# Substitutions in a nanobody designed against a Lactobacillus DUF1599 protein

A tyrosine at the end of a target helix meets two parts of this nanobody at once, its framework and its third binding loop, CDR3. The target is a DUF1599 domain-containing protein from Lactobacillus, and the site is largely helical, with many charged side chains. Every structure here is computed, and every effect on binding is a prediction drawn from the modelled interface rather than a measurement.

Target sequence: MNKSNPFIKYTDHLAETLQEKNDAYGDSFGKSLDEDGLLVLKIRLGDKFNRISSLIKKGELKENDESLEDTLLDLAGYSILGLKWLKEKEND

Starting nanobody sequence: EVQLVESGGGLVQPGGSLRLSCAASGFTFSEYFMSWVRQAPGKGLEWIGRILLKGGTYYNPSLESLVTISRDNSKNTLYLQMNSLRAEDTATYYCARDVESLVKRPPGGLDYWGQGTTVTVSS

Backbone model:
């Protein structure tokens, strides 16, 4: 009997997404963390959290086609980028 | 309320230069990435680039040699400098507040938009 970890497909997808974004568009958020510190993380997480409220209330709006799933992935991704940055700063 | 107002559009000859401005209000401008996007007549949206809090920039590779994005946080103003303009640069140009998406390409993650300013490049 093969047991699967039901979380692995989501964490693998997130890891691939983060790598693809860095390859295509560079690490703009990591640079902003280096320059501005954890405040930029707090602001980004707050804005993505507020978007969840907007999506529950109104759905997707205008040209910004971020879905609820996209927004949840962004929240998780920014949390991982923050954790990675904290760990790297700890080892500097 | 968040407001973004573009200005500086108009008619320009091929080879010419133009600087667009975007006045921001209703939020702490210095705490947000900002983007420029354009839309040629009958075409889709084309992301131009983004600027970070302290002025670092990332551009659409196809436009990188033509444009420079800058910001003045003391004046709550975003700028787009365009040089060596061609007829295909005719478009409506929008500024947008940029809450970057890790999973969606621009214009995904652009949560507030200006009304746009029109640039026409014609001889």
């Amino acid at each position: 009997m093969n047991k699967s970890n039901p979380f692995i497909k989501y964490t693998d997808h997130l890891a691939e997404t983060l790598q693809e974004k860095n390859d295509a568009y560079g690490d703009s958020f990591g640079k902003s963390l280096d320059e501005d510190g954890l405040l930029v993380l707090k602001i980004r997480l707050g804005d993505k959290f507020n978007r969840i409220s907007s999506l529950i209330k109104k759905g997707e709006l205008k040209e910004n086609d971020e879905s609820l799933e996209d927004t949840l992935l962004d929240l998780a991704g920014y949390s991982i980028l923050g954790l990675k940055w904290l760990k790297e700063k700890e080892n500097d | 309320e968040v407001q973004l107002v573009e200005s500086g559009g108009g008619l320009v000859q091929p080879g010419g230069s133009l600087r667009l401005s975007c006045a921001a209000s209703g939020f702490t401008f210095s705490e947000y990435f900002m983007s420029w996007v354009r839309q040629a007549p009958g075409k889709g949206l084309e992301w131009i680039g983004r600027i970070l809090l302290k002025g670092g920039t990332y551009y659409n590779p196809s436009l990188e040699s033509l444009v420079t994005i800058s910001r003045d946080n003391s004046k709550n103003t975003l700028y787009l400098q365009m040089n060596s303009l061609r007829a295909e640069d005719t478009a409506t140009y929008y500024c947008a507040r940029d809450v970057e998406s890790l999973v969606k390409r621009p214009p995904g993650g652009l949560d507030y938009w200006g009304q746009g300013t029109t640039v026409t490049v014609s001889s």

Numbering runs sequentially along each chain and follows no antibody scheme. Each trial makes one substitution in the working design, the best nanobody so far, and is compared with it.

Trial 1. Is Glu100 to Gln good or bad for binding?

Prediction: Very bad. In CDR3, Glu100 forms salt bridges with target Lys21 and Arg44 and hydrogen bonds with target Ser28 and Tyr78. Glutamine has a similar shape but no charge, and the variant cannot be placed reliably on the target, which suggests that the charge matters.

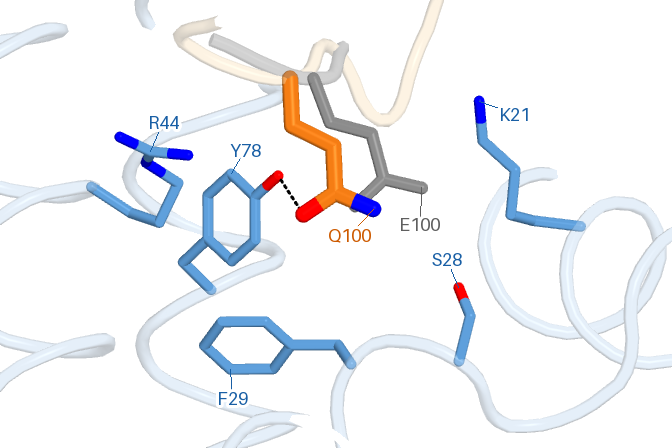
Glu100 to Gln, with the old side chain gray, the new one orange, and target residues including Lys21, Arg44 and Tyr78 blue. These views use one predicted model apiece and draw its polar contacts as dashes; a bond that most other predictions lack is treated as absent in the text.

Trial 2. Does Tyr58 to Asp raise, lower or preserve binding?

Prediction: Lowers it. The CDR2 tyrosine rests against target Ser28. Aspartate hydrogen bonds to that serine and pairs with target Lys31, while binder Glu100 loses its own bond to the serine. The new polar contacts apparently do not make up for the ring.

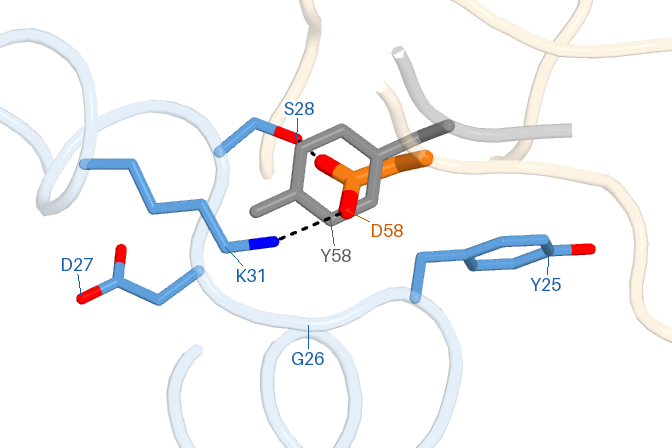
Tyr58 to Asp beside target Ser28 and Lys31.

Trial 3. Is Phe33 to Asp likely to harm binding?

Prediction: Yes, likely very harmful. Phe33 in CDR1 lies against target Ser32 and Arg44. Although aspartate could in principle pair with the arginine, no dependable binding arrangement emerges. The ring's broad nonpolar surface may be what is missing.

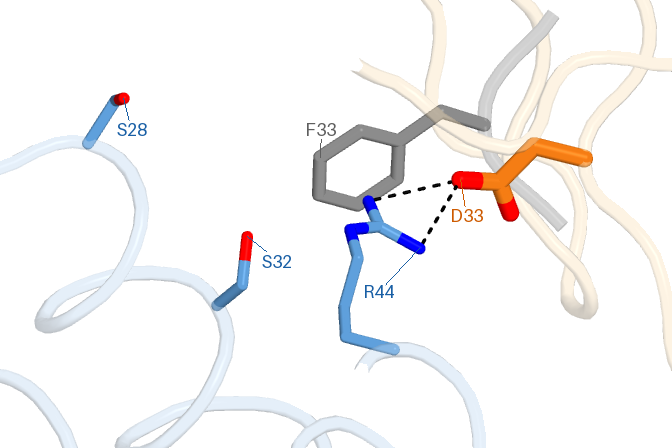
Phe33 to Asp with target Ser28, Ser32 and Arg44.

Trial 4. With Tyr58 to Leu, is binding increased, decreased or unchanged?

Prediction: Decreased. Where tyrosine leans on target Ser28, leucine only grazes that residue and target Tyr25. Hydrophobicity alone seems insufficient here.

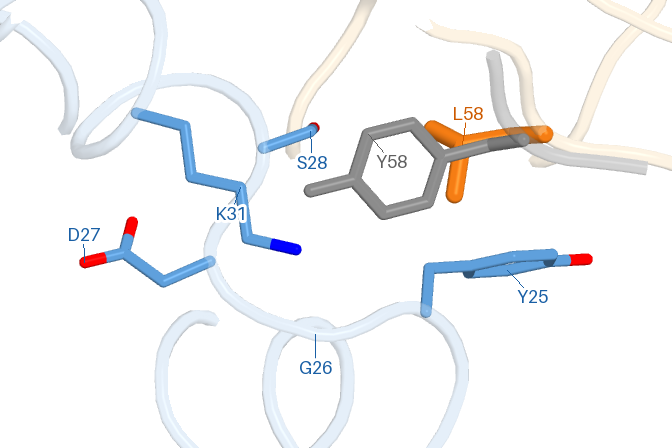
Tyr58 to Leu near target Tyr25 and Ser28.

Trial 5. Is the Gly56 to Asp variant predicted to be the better binder?

Prediction: No, comparable. This CDR2 glycine hardly reaches target Lys31. Aspartate makes a salt bridge to it but also approaches the negative target Glu35, so attraction and repulsion may cancel. The starting sequence remains the working design.

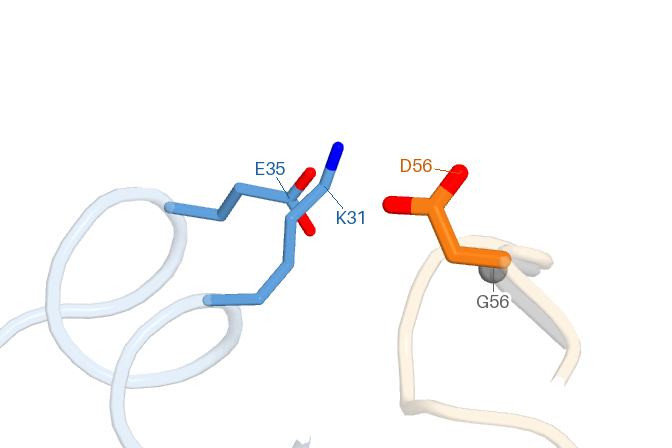
Gly56 to Asp with target Lys31 and Glu35.

Trial 6. Good or bad for binding: Leu102 to Val?

Prediction: Very bad. Leu102 in CDR3 nestles among target Leu18, Lys21, Asp74, Gly77, Tyr78 and Leu81. With valine, the model cannot settle on a complex. A shorter side chain that branches next to the backbone probably fills this pocket poorly.

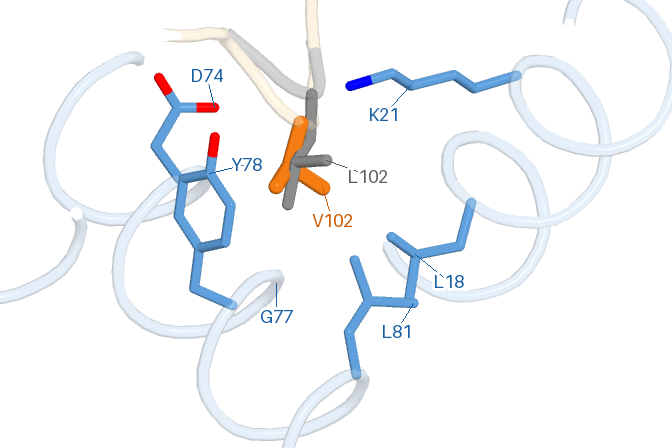
Leu102 to Val with target Leu18, Gly77, Tyr78 and Leu81.

Trial 7. Does Arg105 to Phe raise, lower or preserve binding?

Prediction: Preserves it. The CDR3 arginine lies against target Tyr25 and hydrogen bonds to it. Phenylalanine gives up the bond but touches target Glu20 and Lys21 as well as the tyrosine. The trade looks even, and the working design keeps arginine.

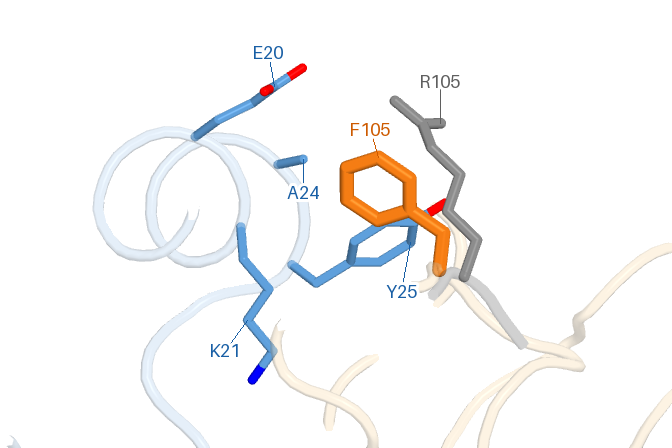
Arg105 to Phe beside target Glu20, Lys21 and Tyr25.

Trial 8. Is Tyr58 to Phe likely to harm binding?

Prediction: No, likely beneficial. Tyrosine contacts target Ser28, whereas phenylalanine spreads across target Gly26, Asp27, Ser28 and Lys31. Binder Phe33 also gains contact with target Ser28 and Phe29. Removing the hydroxyl may let the ring sit closer. Phe58 joins the working design.

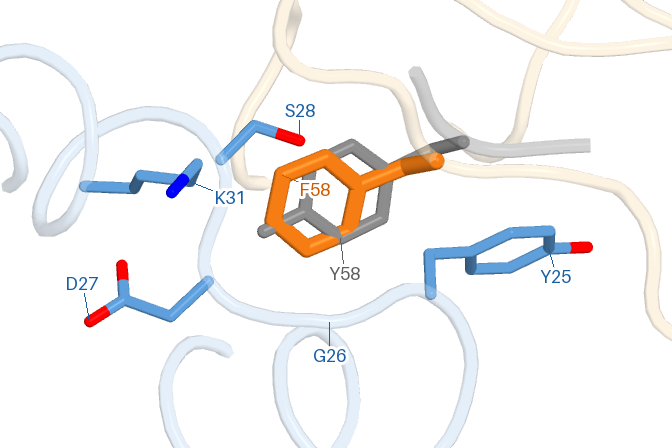
Tyr58 to Phe with target Gly26, Asp27, Ser28 and Lys31.

Trial 9. Does Ser101 to Asn leave binding increased, decreased or unchanged?

Prediction: Greatly decreased. The CDR3 serine hydrogen bonds to target Glu66 and Asp74, which asparagine merely brushes. Framework Trp47 also loses contact with target Tyr25. The larger amide probably cannot reproduce the geometry of the small hydroxyl.

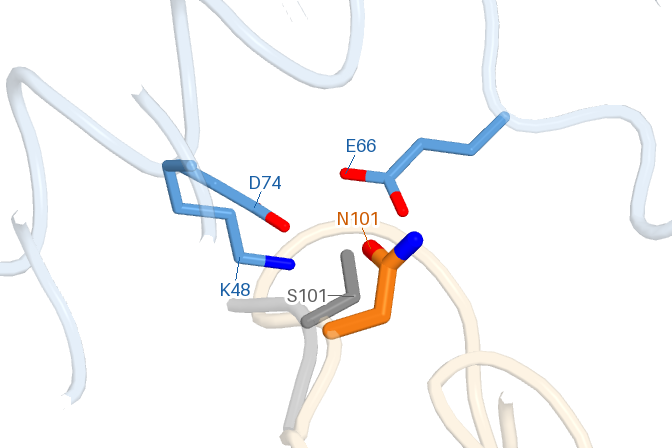
Ser101 to Asn near target Lys48, Glu66 and Asp74.

Trial 10. Is the Glu100 to Tyr variant predicted to bind better?

Prediction: No, far worse. Tyrosine cannot replace glutamate's salt bridges to target Lys21 and Arg44, and the nanobody's placement becomes uncertain. Together with the glutamine result, this points to a need for negative charge.

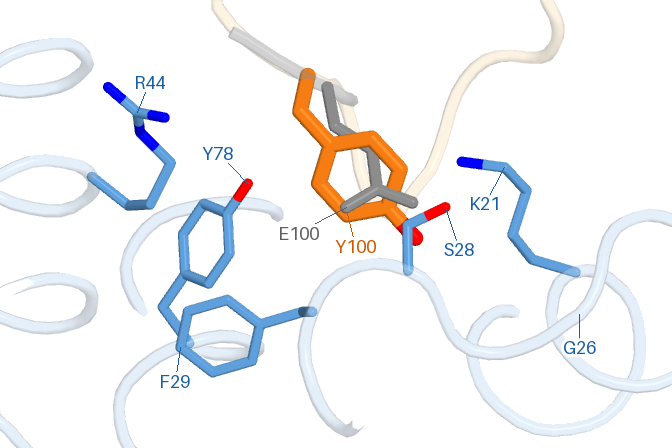
Glu100 to Tyr with target Lys21, Arg44 and Tyr78.

Trial 11. Is Tyr32 to Arg good or bad for binding?

Prediction: Good. The CDR1 tyrosine touches target Ile43 and hydrogen bonds to target Asp47. Arginine keeps the isoleucine contact and forms a salt bridge with the aspartate, a plausible source of the gain. Elsewhere, binder Glu100 regains its hydrogen bond to target Ser28, and binder Lys104 loses its salt bridge to target Asp65. Arg32 is carried forward alongside Phe58.

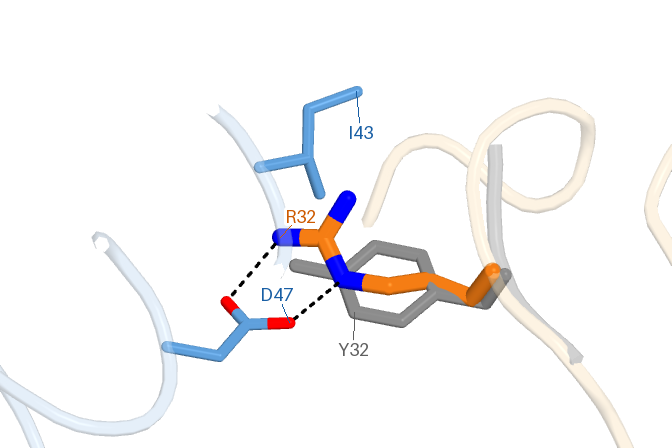
Tyr32 to Arg beside target Ile43 and Asp47.

Trial 12. Does Gly56 to Trp raise, lower or preserve binding?

Prediction: Preserves it. Tryptophan rests on target Lys31, which glycine scarcely reaches, but binder Phe58 loses that same contact, and binder Phe33 and Leu53 lose some packing too. Gains and losses appear to balance, and glycine stays.

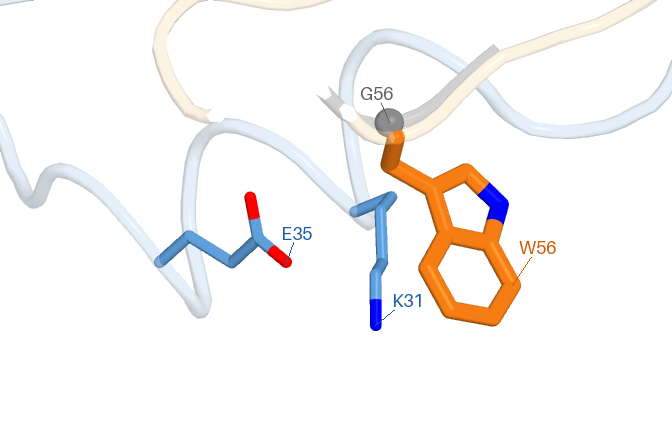
Gly56 to Trp near target Lys31 and Glu35.

Trial 13. Is Phe58 to Met likely to harm binding?

Prediction: Yes, likely harmful. Methionine touches target Tyr25 and Ser28 but gives up the ring's contacts with target Gly26, Asp27 and Lys31. As with aspartate and leucine, the result suggests that a flat aromatic face suits this surface better.

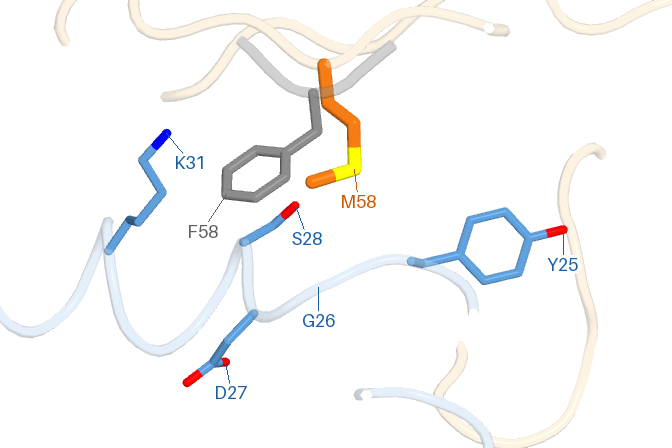
Phe58 to Met with target Tyr25, Gly26, Asp27, Ser28 and Lys31.

Trial 14. With Gly109 to Tyr, is binding increased, decreased or unchanged?

Prediction: Sharply decreased. Gly109 in CDR3 only skims target Glu66, yet the tyrosine variant yields no trustworthy complex. The contacts do not explain this, though the loop may need glycine's small size or flexibility.

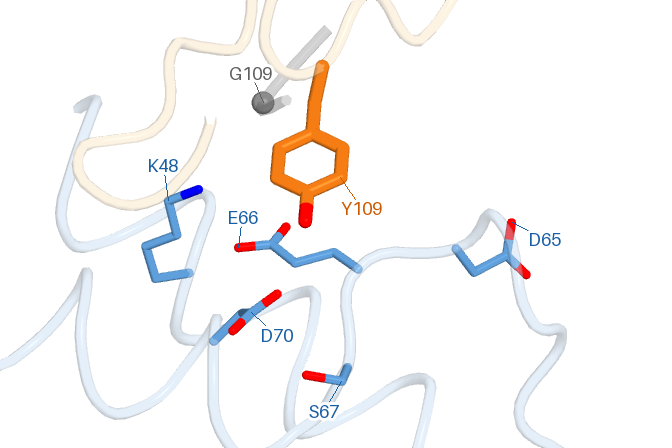
Gly109 to Tyr near target Asp65, Glu66 and Asp70.

Trial 15. Is the Arg105 to Ser variant predicted to be the better binder?

Prediction: No, far worse. In the working design, arginine now lies against target Tyr25 without a hydrogen bond. Serine keeps the contact and adds such a bond, so the local contacts do not account for the drop. Since phenylalanine is tolerated in the starting design, size may matter here.

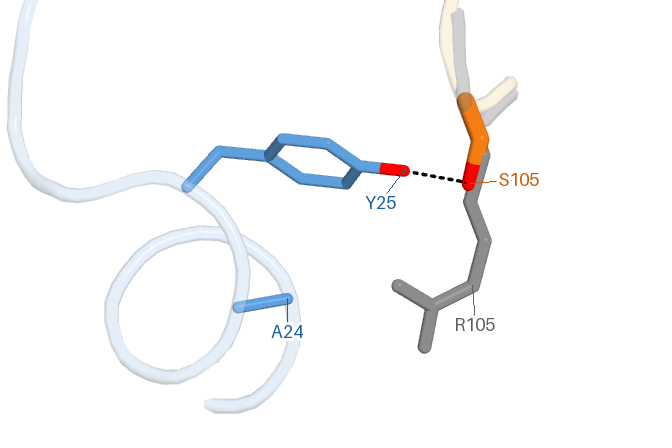
Arg105 to Ser beside target Ala24 and Tyr25.

Trial 16. Good or bad for binding: Asp111 to Leu?

Prediction: Very bad. The CDR3 aspartate makes only glancing contact with target Asn64, and leucine has no consistent partner on the target. Among other shifts, binder Glu31 and Arg32 both lose contact with target Ile43. An indirect effect on loop shape is possible, but the cause is unclear.

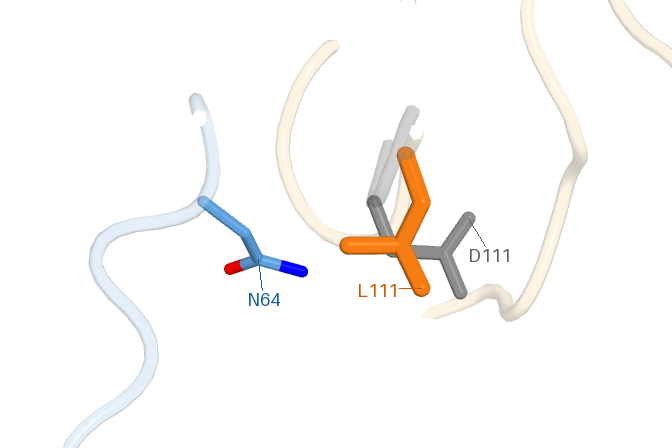
Asp111 to Leu near target Asn64.

The best design overall carries Tyr58 to Phe and Tyr32 to Arg. It is predicted to bind better than the starting nanobody, with moderate confidence in its modelled interface.

Final nanobody sequence: EVQLVESGGGLVQPGGSLRLSCAASGFTFSERFMSWVRQAPGKGLEWIGRILLKGGTFYNPSLESLVTISRDNSKNTLYLQMNSLRAEDTATYYCARDVESLVKRPPGGLDYWGQGTTVTVSS

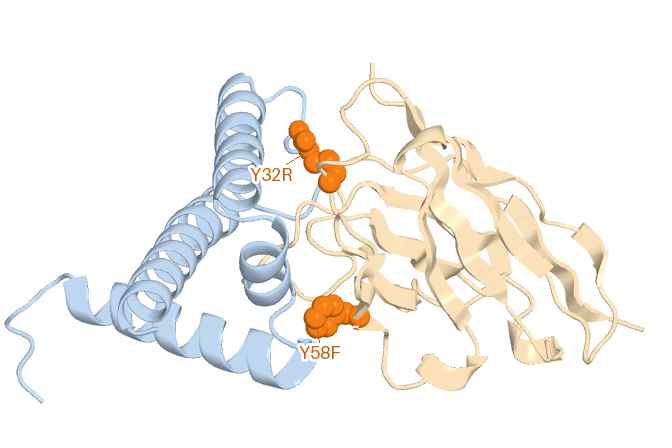
The final complex, with the target pale blue, the binder pale orange and the substituted side chains, Arg32 and Phe58, as orange spheres.

For this target, the predictions favor a binder anchored by three consecutive CDR3 residues. Position 100 calls for a negative charge to meet target Lys21 and Arg44, position 101 for a small hydroxyl next to target Asp74, and position 102 for leucine's reach into the pocket lined by target Leu18, Tyr78 and Leu81. Even conservative substitutions there are expected to weaken binding greatly.

Around that core, the predictions favor arginine at binder position 32 opposite target Asp47, phenylalanine at 33, an aromatic ring without a hydroxyl at 58, and a large side chain at 105 against target Tyr25. Binder position 56 accepts aspartate or tryptophan with no predicted gain. The predictions argue against trading either phenylalanine for an acid, or the one at 58 for an aliphatic chain. They also argue against bulky or hydrophobic replacements for binder Gly109 and Asp111, however little those residues touch the target.